The target was a bacterial multi-ubiquitin domain-containing protein, possibly a single domain of it.

Target sequence: MANTTVCTMVINGKKVLHVPDGTTVADARTHLKPVVGNDQFLVEDPTAGTKLLKESDRLKAGQQYWTVPQIVKG

Starting antibody Fv, numbered sequentially along each chain: VH: QVQLQQSGPGLVKPSQTLSLTCAISGDSINSEVALWNWIRQSPSRGLEWLGRIDAYDPEGNDYALSVKSRITINPDTSKNQFSLQLNSVTPEDTAVYYCARWDLDGLEPKEIWGQGTLVTVSS VL: DIQMTQSPSSLSASVGDRVTITCRASQTIKNYLAWYQQKPGKAPKLLIYAASKLQSGVPSRFSGSGSGTDFTLTISSLQPEDFATYYCQQWDSLYTFGQGTKVEIK

The two are predicted to dock like this:
Amino acid sequence: MANTTVCTMVINGKKVLHVPDGTTVADARTHLKPVVGNDQFLVEDPTAGTKLLKESDRLKAGQQYWTVPQIVKG
Amino acid sequence: QVQLQQSGPGLVKPSQTLSLTCAISGDSINSEVALWNWIRQSPSRGLEWLGRIDAYDPEGNDYALSVKSRITINPDTSKNQFSLQLNSVTPEDTAVYYCARWDLDGLEPKEIWGQGTLVTVSS
Amino acid sequence: DIQMTQSPSSLSASVGDRVTITCRASQTIKNYLAWYQQKPGKAPKLLIYAASKLQSGVPSRFSGSGSGTDFTLTISSLQPEDFATYYCQQWDSLYTFGQGTKVEIK
């Protein structure tokens, strides 16, 4: 399969942006820096429901991703 | 395919407003994936980013602290262009001015720059 | 403001030389660092982003390394078309360029 597959990500309910299949959360954060900052990355898992991603997790085409603002404890 | 064409006067008198325009072809100013920037370059200060707008989501607009009190960047959707206005100029504002498109999409970054416009601030 | 300091300000080198240019940030910028090449009369051209990722179409003799505050651009074997001015740029908080490093023919 050609490496043109992309992951679709809804950025804070506003923008739909893309990263390449297999991109880590850390790399996605780097590419999307102006809009993402320290936001949390989430995926909808068919069996486990909404899952918070770690920086080392890889994004996979075919899964639904989005970001939400990080809730910072004072 | 995306191209940026700059226009505007090359000579501005001190205390007046520097005004430049960047026309966009091959893309829309309202692109969800673009930031629209102004950068300048002078021998004394080198490359300076001046500011950006996100015409799709203006919360993404931002400006360099050094010019924030004097700068305005506006989209013009009907003409598919964006502008730079810098108020109260001095000879220190003499520079080559560039407009540039930054691609927000998380694919490989693609930067498109205008051709550059020398603006001299002199009486 | 994040200040970016390049070293050296200029250097002379021969074709085939290994060239190393450094860039230091006044505070950590993680890996949010780009390198640009500029030739006279032209806009800067992006070479490397995210400290070490090579832009498409850029020759493999260019490489970047570093994280935090200290970054390096290396040209492994200098070619005639590489005589230019090189700038680092941070993009962790807004955008700030280094003052540039001019690479000249020895």
């Amino acid at each position: 399969m050609a490496n043109t597959t992309v992951c679709t990500m809804v950025i804070n309910g506003k923008k739909v942006l893309h990263v390449p299949d297999g991109t880590t959360v850390a790399d996605a954060r780097t590419h999307l820096k102006p809009v993402v900052g320290n936001d949390q990355f989430l995926v909808e898992d068919p069996t486990a429901g909404t899952k918070l991603l770690k920086e080392s997790d890889r994004l996979k085409a075919g899964q639904q991703y989005w970001t939400v603002p990080q809730i910072v404890k004072g | 395919q995306v191209q940026l064409q700059q226009s505007g006067p090359g000579l501005v008198k001190p205390s007046q407003t520097l005004s430049l325009t960047c026309a966009i072809s091959g893309d829309s100013i309202n692109s969800e994936v673009a930031l629209w920037n102004w950068i300048r370059q002078s021998p004394s200060r080198g490359l300076e980013w001046l500011g950006r707008i996100d015409a799709y989501d203006p919360e993404g607009n931002d400006y360099a602290l050094s010019v924030k009190s004097r700068i305005t960047i506006n989209p013009d959707t009907s003409k598919n262009q964006f502008s730079l206005q810098l108020n109260s100029v001095t000879p220190e504002d003499t520079a080559v001015y560039y407009c540039a498109r930054w691609d927000l999409d998380g694919l490989e970054p693609k930067e498109i720059w205008g051709q550059g416009t020398l603006v001299t601030v002199s009486s | 403001d994040i200040q970016m300091t390049q070293s050296p300000s200029s250097l002379s080198a021969s074709v085939g030389d290994r060239v190393t240019i450094t860039c230091r940030a006044s505070q950590t910028i993680k890996n949010y660092l780009a390198w640009y090449q500029q030739k006279p009369g032209k806009a800067p051209k992006l070479l490397i982003y995210a400290a070490s990722k090579l832009q498409s179409g850029v020759p493999s003799r260019f490489s970047g390394s570093g994280s935090g505050t200290d970054f390096t651009l290396t040209i492994s074997s200098l070619q005639p078309e590489d005589f230019a001015t090189y700038y680092c740029q941070q993009w962790d908080s807004l955008y700030t360029f280094g003052q540039g490093t001019k690479v000249e023919i020895k």

All structures were modelled, and every effect on binding is a prediction drawn from them rather than a measurement.

With VH Leu107 mutated to Phe, predicted affinity stayed about the same. In CDR-H3, the leucine had rested against target Val19 and Pro20. The ring kept Pro20 and traded Val19 for Val6 and His18, while its backbone hydrogen-bonded to target His31. VL Asp92 gained a salt bridge to target Lys33, but VH Asp105 lost its packing, so gains and losses may have cancelled.

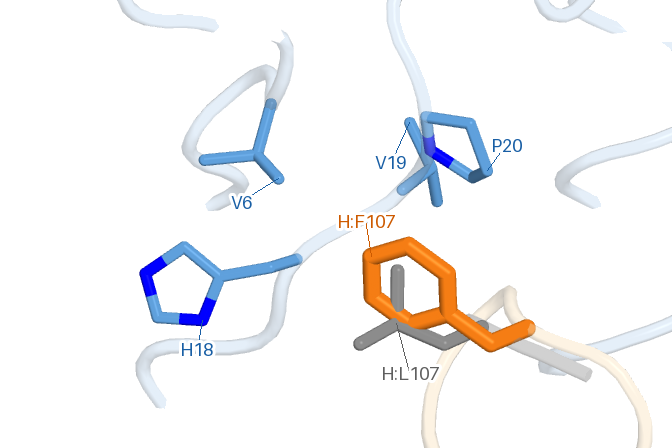
VH Leu107 to Phe near target Val6, His18, Val19 and Pro20, with the old side chain gray, the new one orange and the target blue. Each close-up shows one of several predicted models, with close polar atoms joined by dashes; the text goes by what most predictions agree on, which may be fewer bonds.

VH Gly60 to Asn merited a look, as it improved predicted binding. This CDR-H2 glycine had no steady contact, and the asparagine only grazed target Lys15 and Val35. The VL Asp92 salt bridge appeared again, but it had also accompanied the neutral first variant, so the contacts did not clearly explain the gain. This variant became the parent.

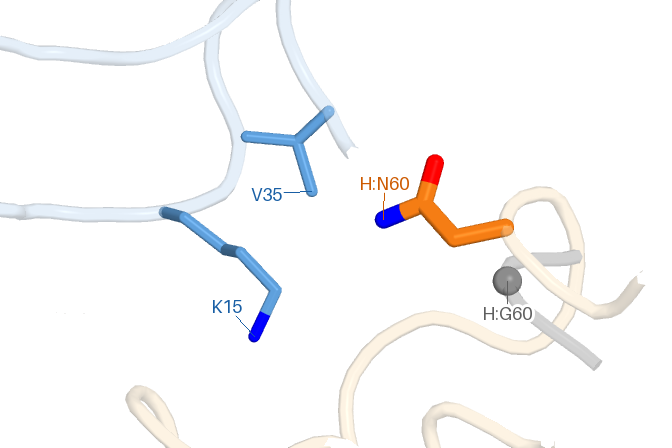
VH Gly60 to Asn near target Lys15 and Val35.

The paired mutations VH Glu32 to Trp and VL Trp91 to Lys severely compromised predicted affinity. Glu32, in CDR-H1, had hydrogen-bonded to target Lys15 and Val16, and Trp91, in CDR-L3, had lain against target Thr30 and Lys33. The variant could not be placed reliably on the target. Added bulk in VH or a positive charge facing Lys33 could have been responsible, but the two were not separated.

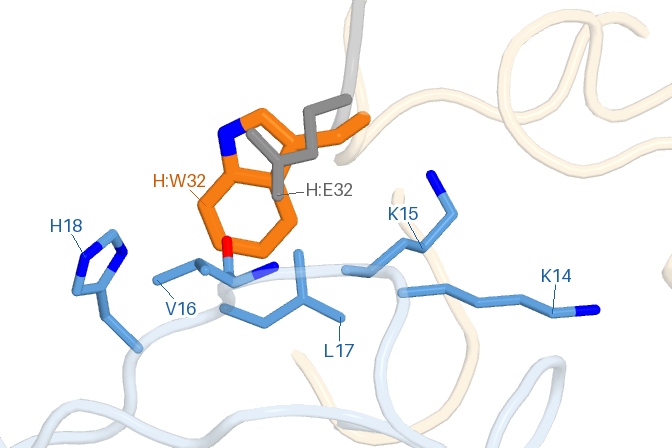
VH Glu32 to Trp, with the variant laid onto the parent's pose, beside target Lys14 through His18.

The VH Asp105 to Tyr change was roughly neutral for computed binding. The CDR-H3 aspartate had hydrogen-bonded to both the backbone and side chain of target His18, whereas the tyrosine made no lasting contact. Shifts elsewhere may have compensated: VH Arg52 replaced Leu104 against target Pro34, and VH Leu104 and Leu107 reached target Leu32 and Thr23, respectively.

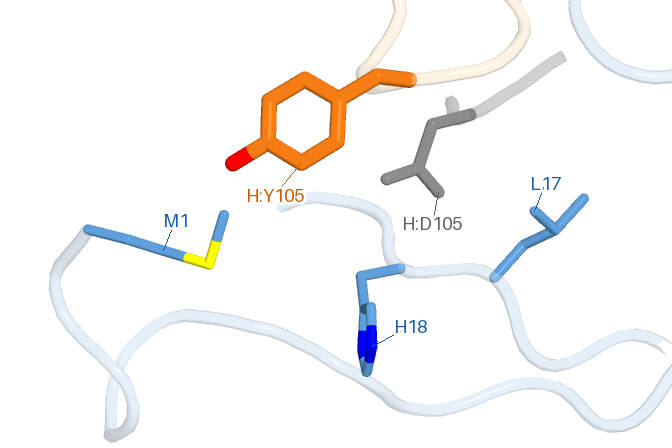
VH Asp105 to Tyr near target Met1, Leu17 and His18.

On mutation of VH Asp54 to Gln, predicted affinity fell steeply. The CDR-H2 aspartate had formed a salt bridge with target Lys15, and no dependable binding pose emerged without it. Glutamine is longer and uncharged, which suggested that a short acidic side chain helped anchor this loop.

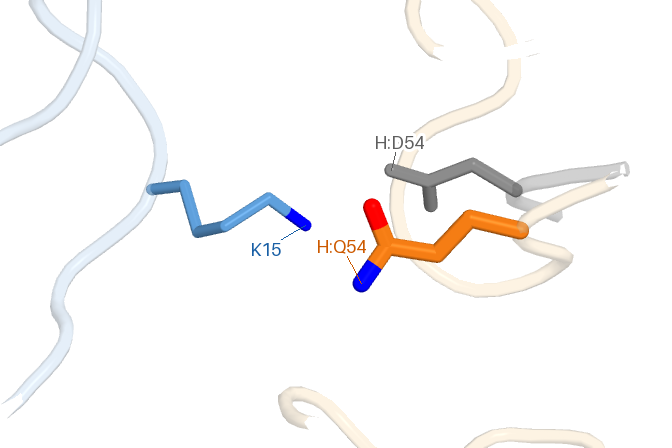
VH Asp54 to Gln near target Lys15.

VH Asp57 to Asn was informative, in that it impaired modelled binding. The asparagine still lay against target Lys14 but could not keep the aspartate's salt bridge. VH Tyr56 also slipped from target Lys15, amid small rearrangements in CDR-H3. Because the two side chains are nearly identical in shape, the lost charge was the likeliest cause.

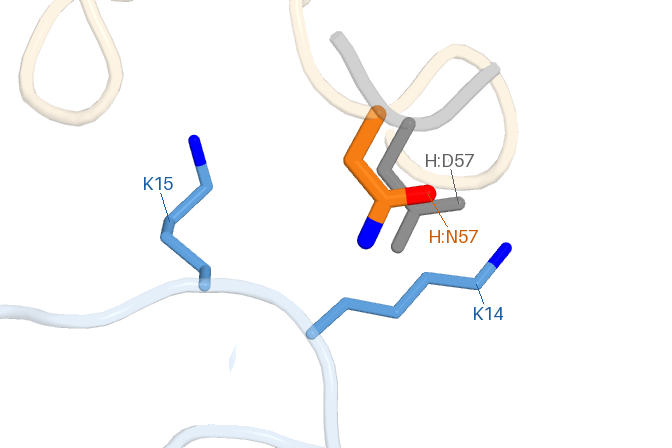
VH Asp57 to Asn near target Lys14 and Lys15.

The VH Glu32 to Asn mutation spared predicted affinity. Asparagine retained both hydrogen bonds, one from its own backbone to target Lys15 and one to the backbone of target Val16, and gave up only the packing on Val16. The position thus appeared to need hydrogen bonding more than charge.

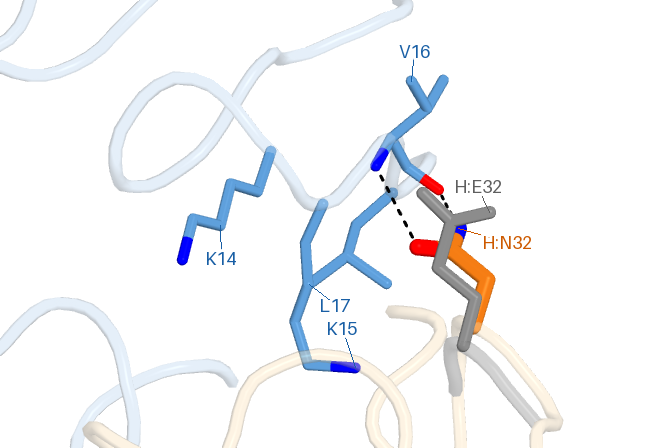
VH Glu32 to Asn near target Lys14, Lys15, Val16 and Leu17.

The VL Asn31 to Ser change made little difference to computed binding. The CDR-L1 asparagine had only brushed target Thr30, and the shorter serine had no persistent contact, as would be expected of a peripheral position.

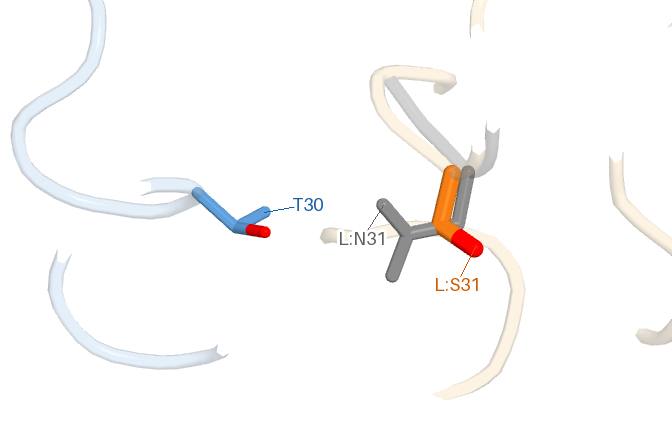
VL Asn31 to Ser near target Thr30.

With VH Asp105 mutated to Glu, predicted affinity rose sharply. Glutamate preserved both hydrogen bonds to target His18 and also packed against target Leu17. VH Arg52, Leu104 and Leu107 shifted as they had with Tyr105, so those shifts alone were unlikely to explain the gain. The extra methylene probably let the loop settle this way while still holding His18. This variant, carrying Asn60 and Glu105, became the parent.

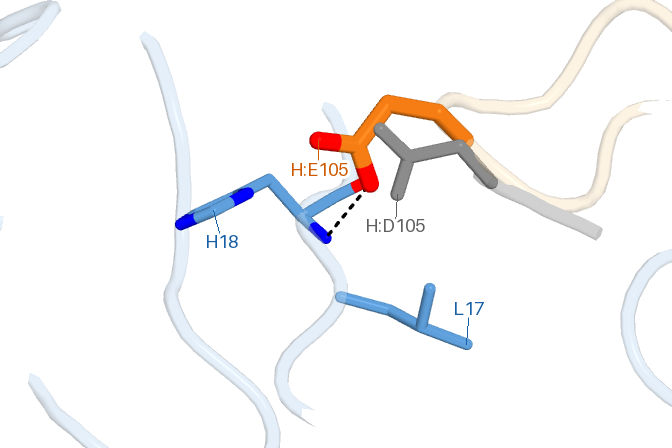
VH Asp105 to Glu near target Leu17 and His18.

VL Tyr32 to Phe deserved attention, since it weakened predicted binding. The CDR-L1 tyrosine had packed against target Thr30 and Lys33, and phenylalanine kept only Thr30. VL Trp91 also left target Lys33, and VL Lys53 lost a salt bridge to target Asp27. The hydroxyl may have helped seat VL, although no hydrogen bond from it was seen.

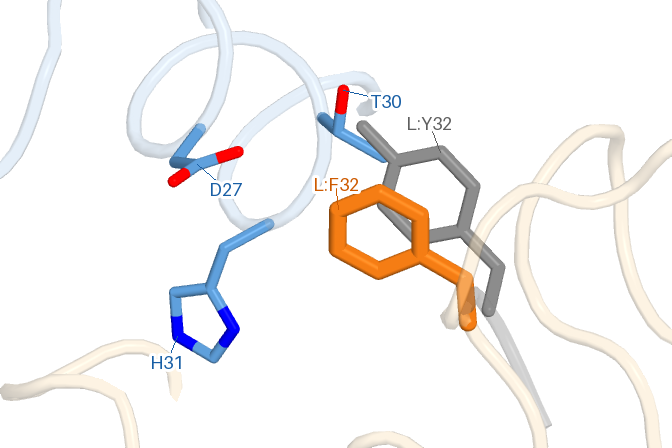
VL Tyr32 to Phe, with the parent laid onto the new pose, near target Asp27, Thr30 and His31.

Together, the mutations VH Leu107 to Trp and VL Tyr32 to Phe greatly reduced predicted affinity. Phe32 kept both of the tyrosine's contacts this time. Trp107 retained the leucine's packing on target Val19, Pro20 and Thr23, spread onto Ala28 and His31, and hydrogen-bonded to the His18 backbone. However, VH Gly106 lost its own backbone bond to His18, and VH Leu104 left target Leu17 and Leu32. The loss exceeded that from Phe32 alone, suggesting that the indole displaced its neighbors in CDR-H3.

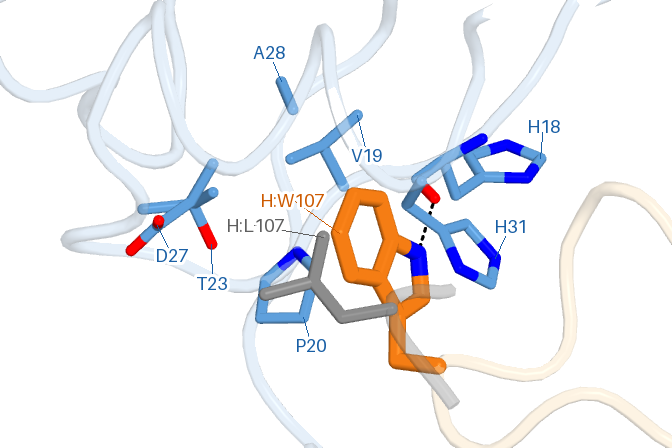
VH Leu107 to Trp among target His18, Val19, Pro20, Thr23, Asp27, Ala28 and His31.

The combined changes VH Leu107 to Ile and VH Pro109 to Phe helped modelled binding. Isoleucine kept target Val19 and Pro20, though position 107 lost its contacts with Thr23 and His31. Phe109 took over the proline's packing on His31, and the backbone of VH Asp103 gained a hydrogen bond to that histidine. An aromatic ring may suit the imidazole better, but neither mutation was tested alone. Both were carried into the new parent.

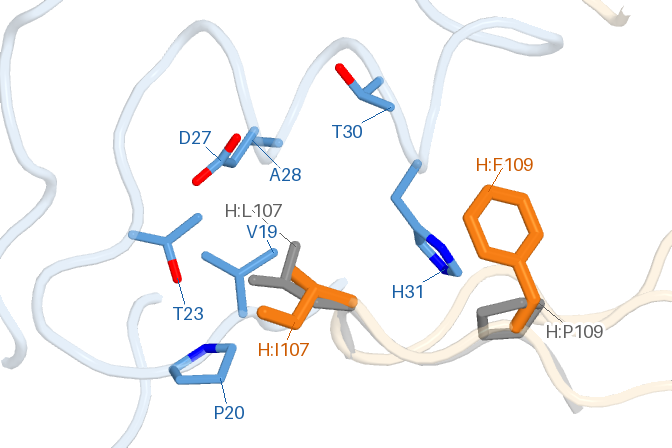
VH Leu107 to Ile and Pro109 to Phe near target Val19, Pro20, Thr23, Asp27, Ala28, Thr30 and His31.

On mutation of VH Asp54 to Ser and VL Tyr32 to Met, predicted affinity dropped heavily, and the pose became too uncertain to interpret. The pair removed both the charge facing target Lys15 and the ring against target Thr30 and Lys33. Other substitutions at each position had been harmful alone, so either could have contributed.

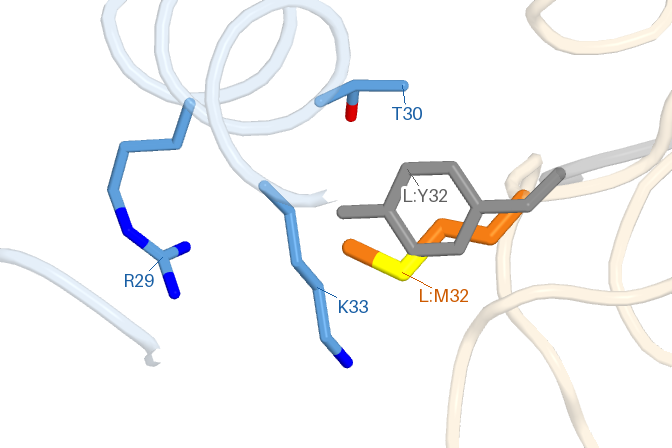
VL Tyr32 to Met near target Arg29, Thr30 and Lys33.

VH Tyr56 to Phe was worth noting, because it hardly moved predicted binding. Both rings lay against target Lys14 and Lys15, presumably along the aliphatic parts of the lysines. The hydroxyl seemed dispensable at this CDR-H2 position.

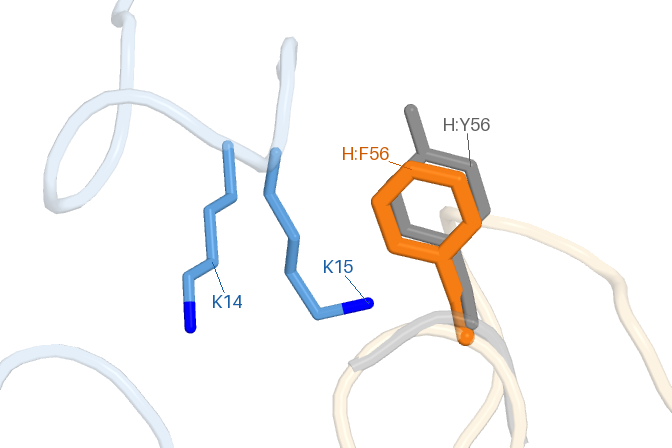
VH Tyr56 to Phe near target Lys14 and Lys15.

The VH Gly106 to Ser mutation compromised computed affinity. Serine kept the backbone hydrogen bond to target His31 but lost the main-chain pairing with target His18. In the same loop, Glu105 regained target Leu17, but Asp103, Leu104 and Ile107 lost contacts with target His31, Leu32 and Val19, respectively. Glycine probably allowed a close approach or backbone geometry that serine hindered.

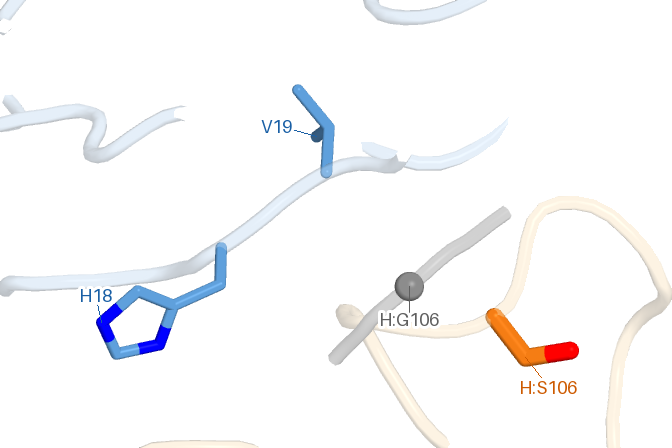
VH Gly106 to Ser near target His18 and Val19.

The VH Tyr56 to Gln change hurt predicted binding. Where the ring had covered target Lys14 and Lys15, glutamine made only a glancing contact with Lys15, and VH Glu32 lost its hydrogen bond to target Val16. Since phenylalanine had been tolerated, the aromatic surface appeared to be what mattered.

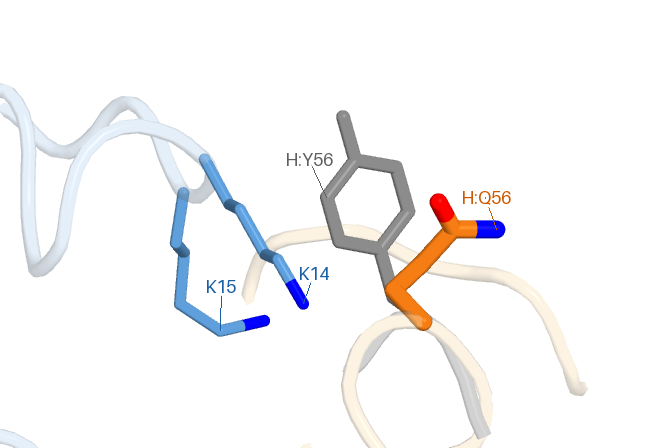
VH Tyr56 to Gln near target Lys14 and Lys15.

With VL Tyr32 mutated to His, predicted affinity declined steeply. The smaller, more polar ring kept target Thr30 but lost Lys33. At target His31, a hydrogen bond from VL Tyr49 appeared and the one from VH Asp103 disappeared. Histidine may have covered this surface poorly, although the contacts did not account for the size of the loss.

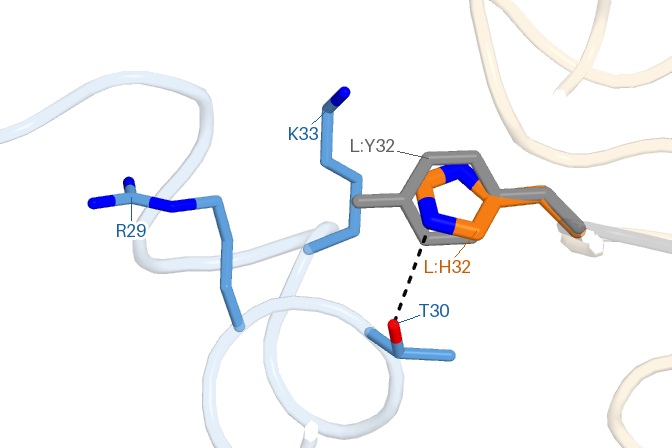
VL Tyr32 to His near target Arg29, Thr30 and Lys33.

VH Gly106 to Ser with VL Tyr32 to Glu was instructive, as it severely impaired predicted binding. Ser106 again lost the backbone pairing with target His18. Glu32 formed a salt bridge to target Lys33 but gave up the tyrosine's packing, and VL Lys30 came close to the like charge of Lys33. The loss exceeded that from Ser106 alone, suggesting that an ion pair was a poor substitute for the ring. The parent was retained.

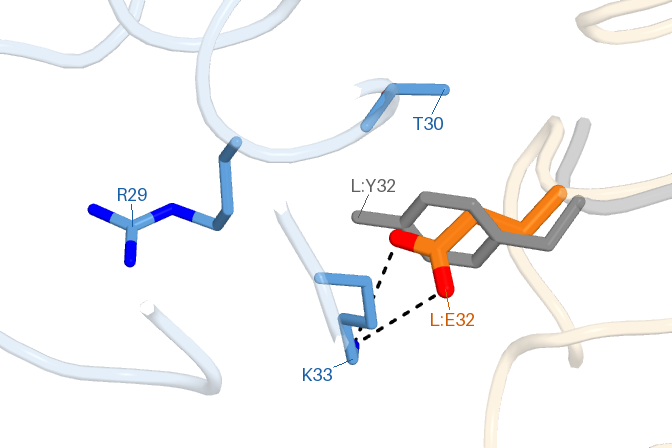
VL Tyr32 to Glu near target Arg29, Thr30 and Lys33.

The best design carried four VH mutations: Gly60 to Asn, Asp105 to Glu, Leu107 to Ile and Pro109 to Phe. It was predicted to bind far better than the starting antibody, through a confidently modelled interface.

Final sequence: VH: QVQLQQSGPGLVKPSQTLSLTCAISGDSINSEVALWNWIRQSPSRGLEWLGRIDAYDPENNDYALSVKSRITINPDTSKNQFSLQLNSVTPEDTAVYYCARWDLEGIEFKEIWGQGTLVTVSS VL: DIQMTQSPSSLSASVGDRVTITCRASQTIKNYLAWYQQKPGKAPKLLIYAASKLQSGVPSRFSGSGSGTDFTLTISSLQPEDFATYYCQQWDSLYTFGQGTKVEIK

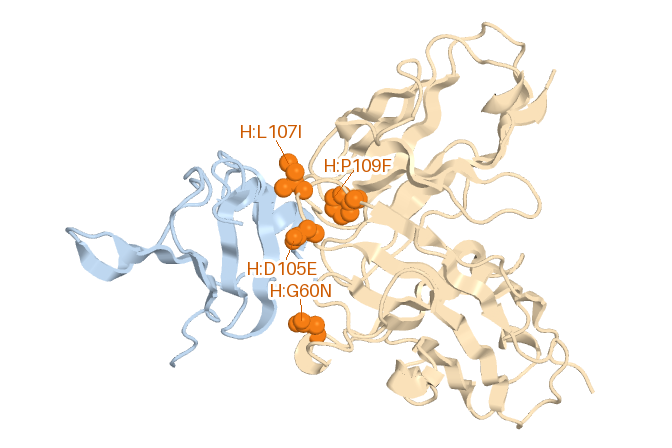
The final complex, with the target pale blue, the antibody pale orange and the side chains that differ from the start as orange spheres.

Overall, the predictions favored a binder that gripped both the target's Lys14 to Pro20 strand and its Thr30 to Val35 helix and loop. Target Lys14 and Lys15 called for acidic residues at VH 57 and 54, with an aromatic ring at VH 56, while either Glu or Asn at VH 32 supplied hydrogen bonds nearby. Target His18 was best served by the longer acid Glu105 and the backbone of Gly106 in VH. In the same loop, Leu104 supplied hydrophobic packing, and Ile107 and Phe109 were favored as a pair against target Val19, Pro20 and His31. VH Asn60, beside target Val35, was preferred to glycine for less clear reasons. At target Thr30 and Lys33, the models favored VL Tyr32 over every replacement tried, alongside VL Trp91 and Asp92. They argued against neutralizing the CDR-H2 acids, removing the ring at VH 56, adding a side chain at VH 106 and, more tentatively, placing a residue as large as tryptophan at VH 107.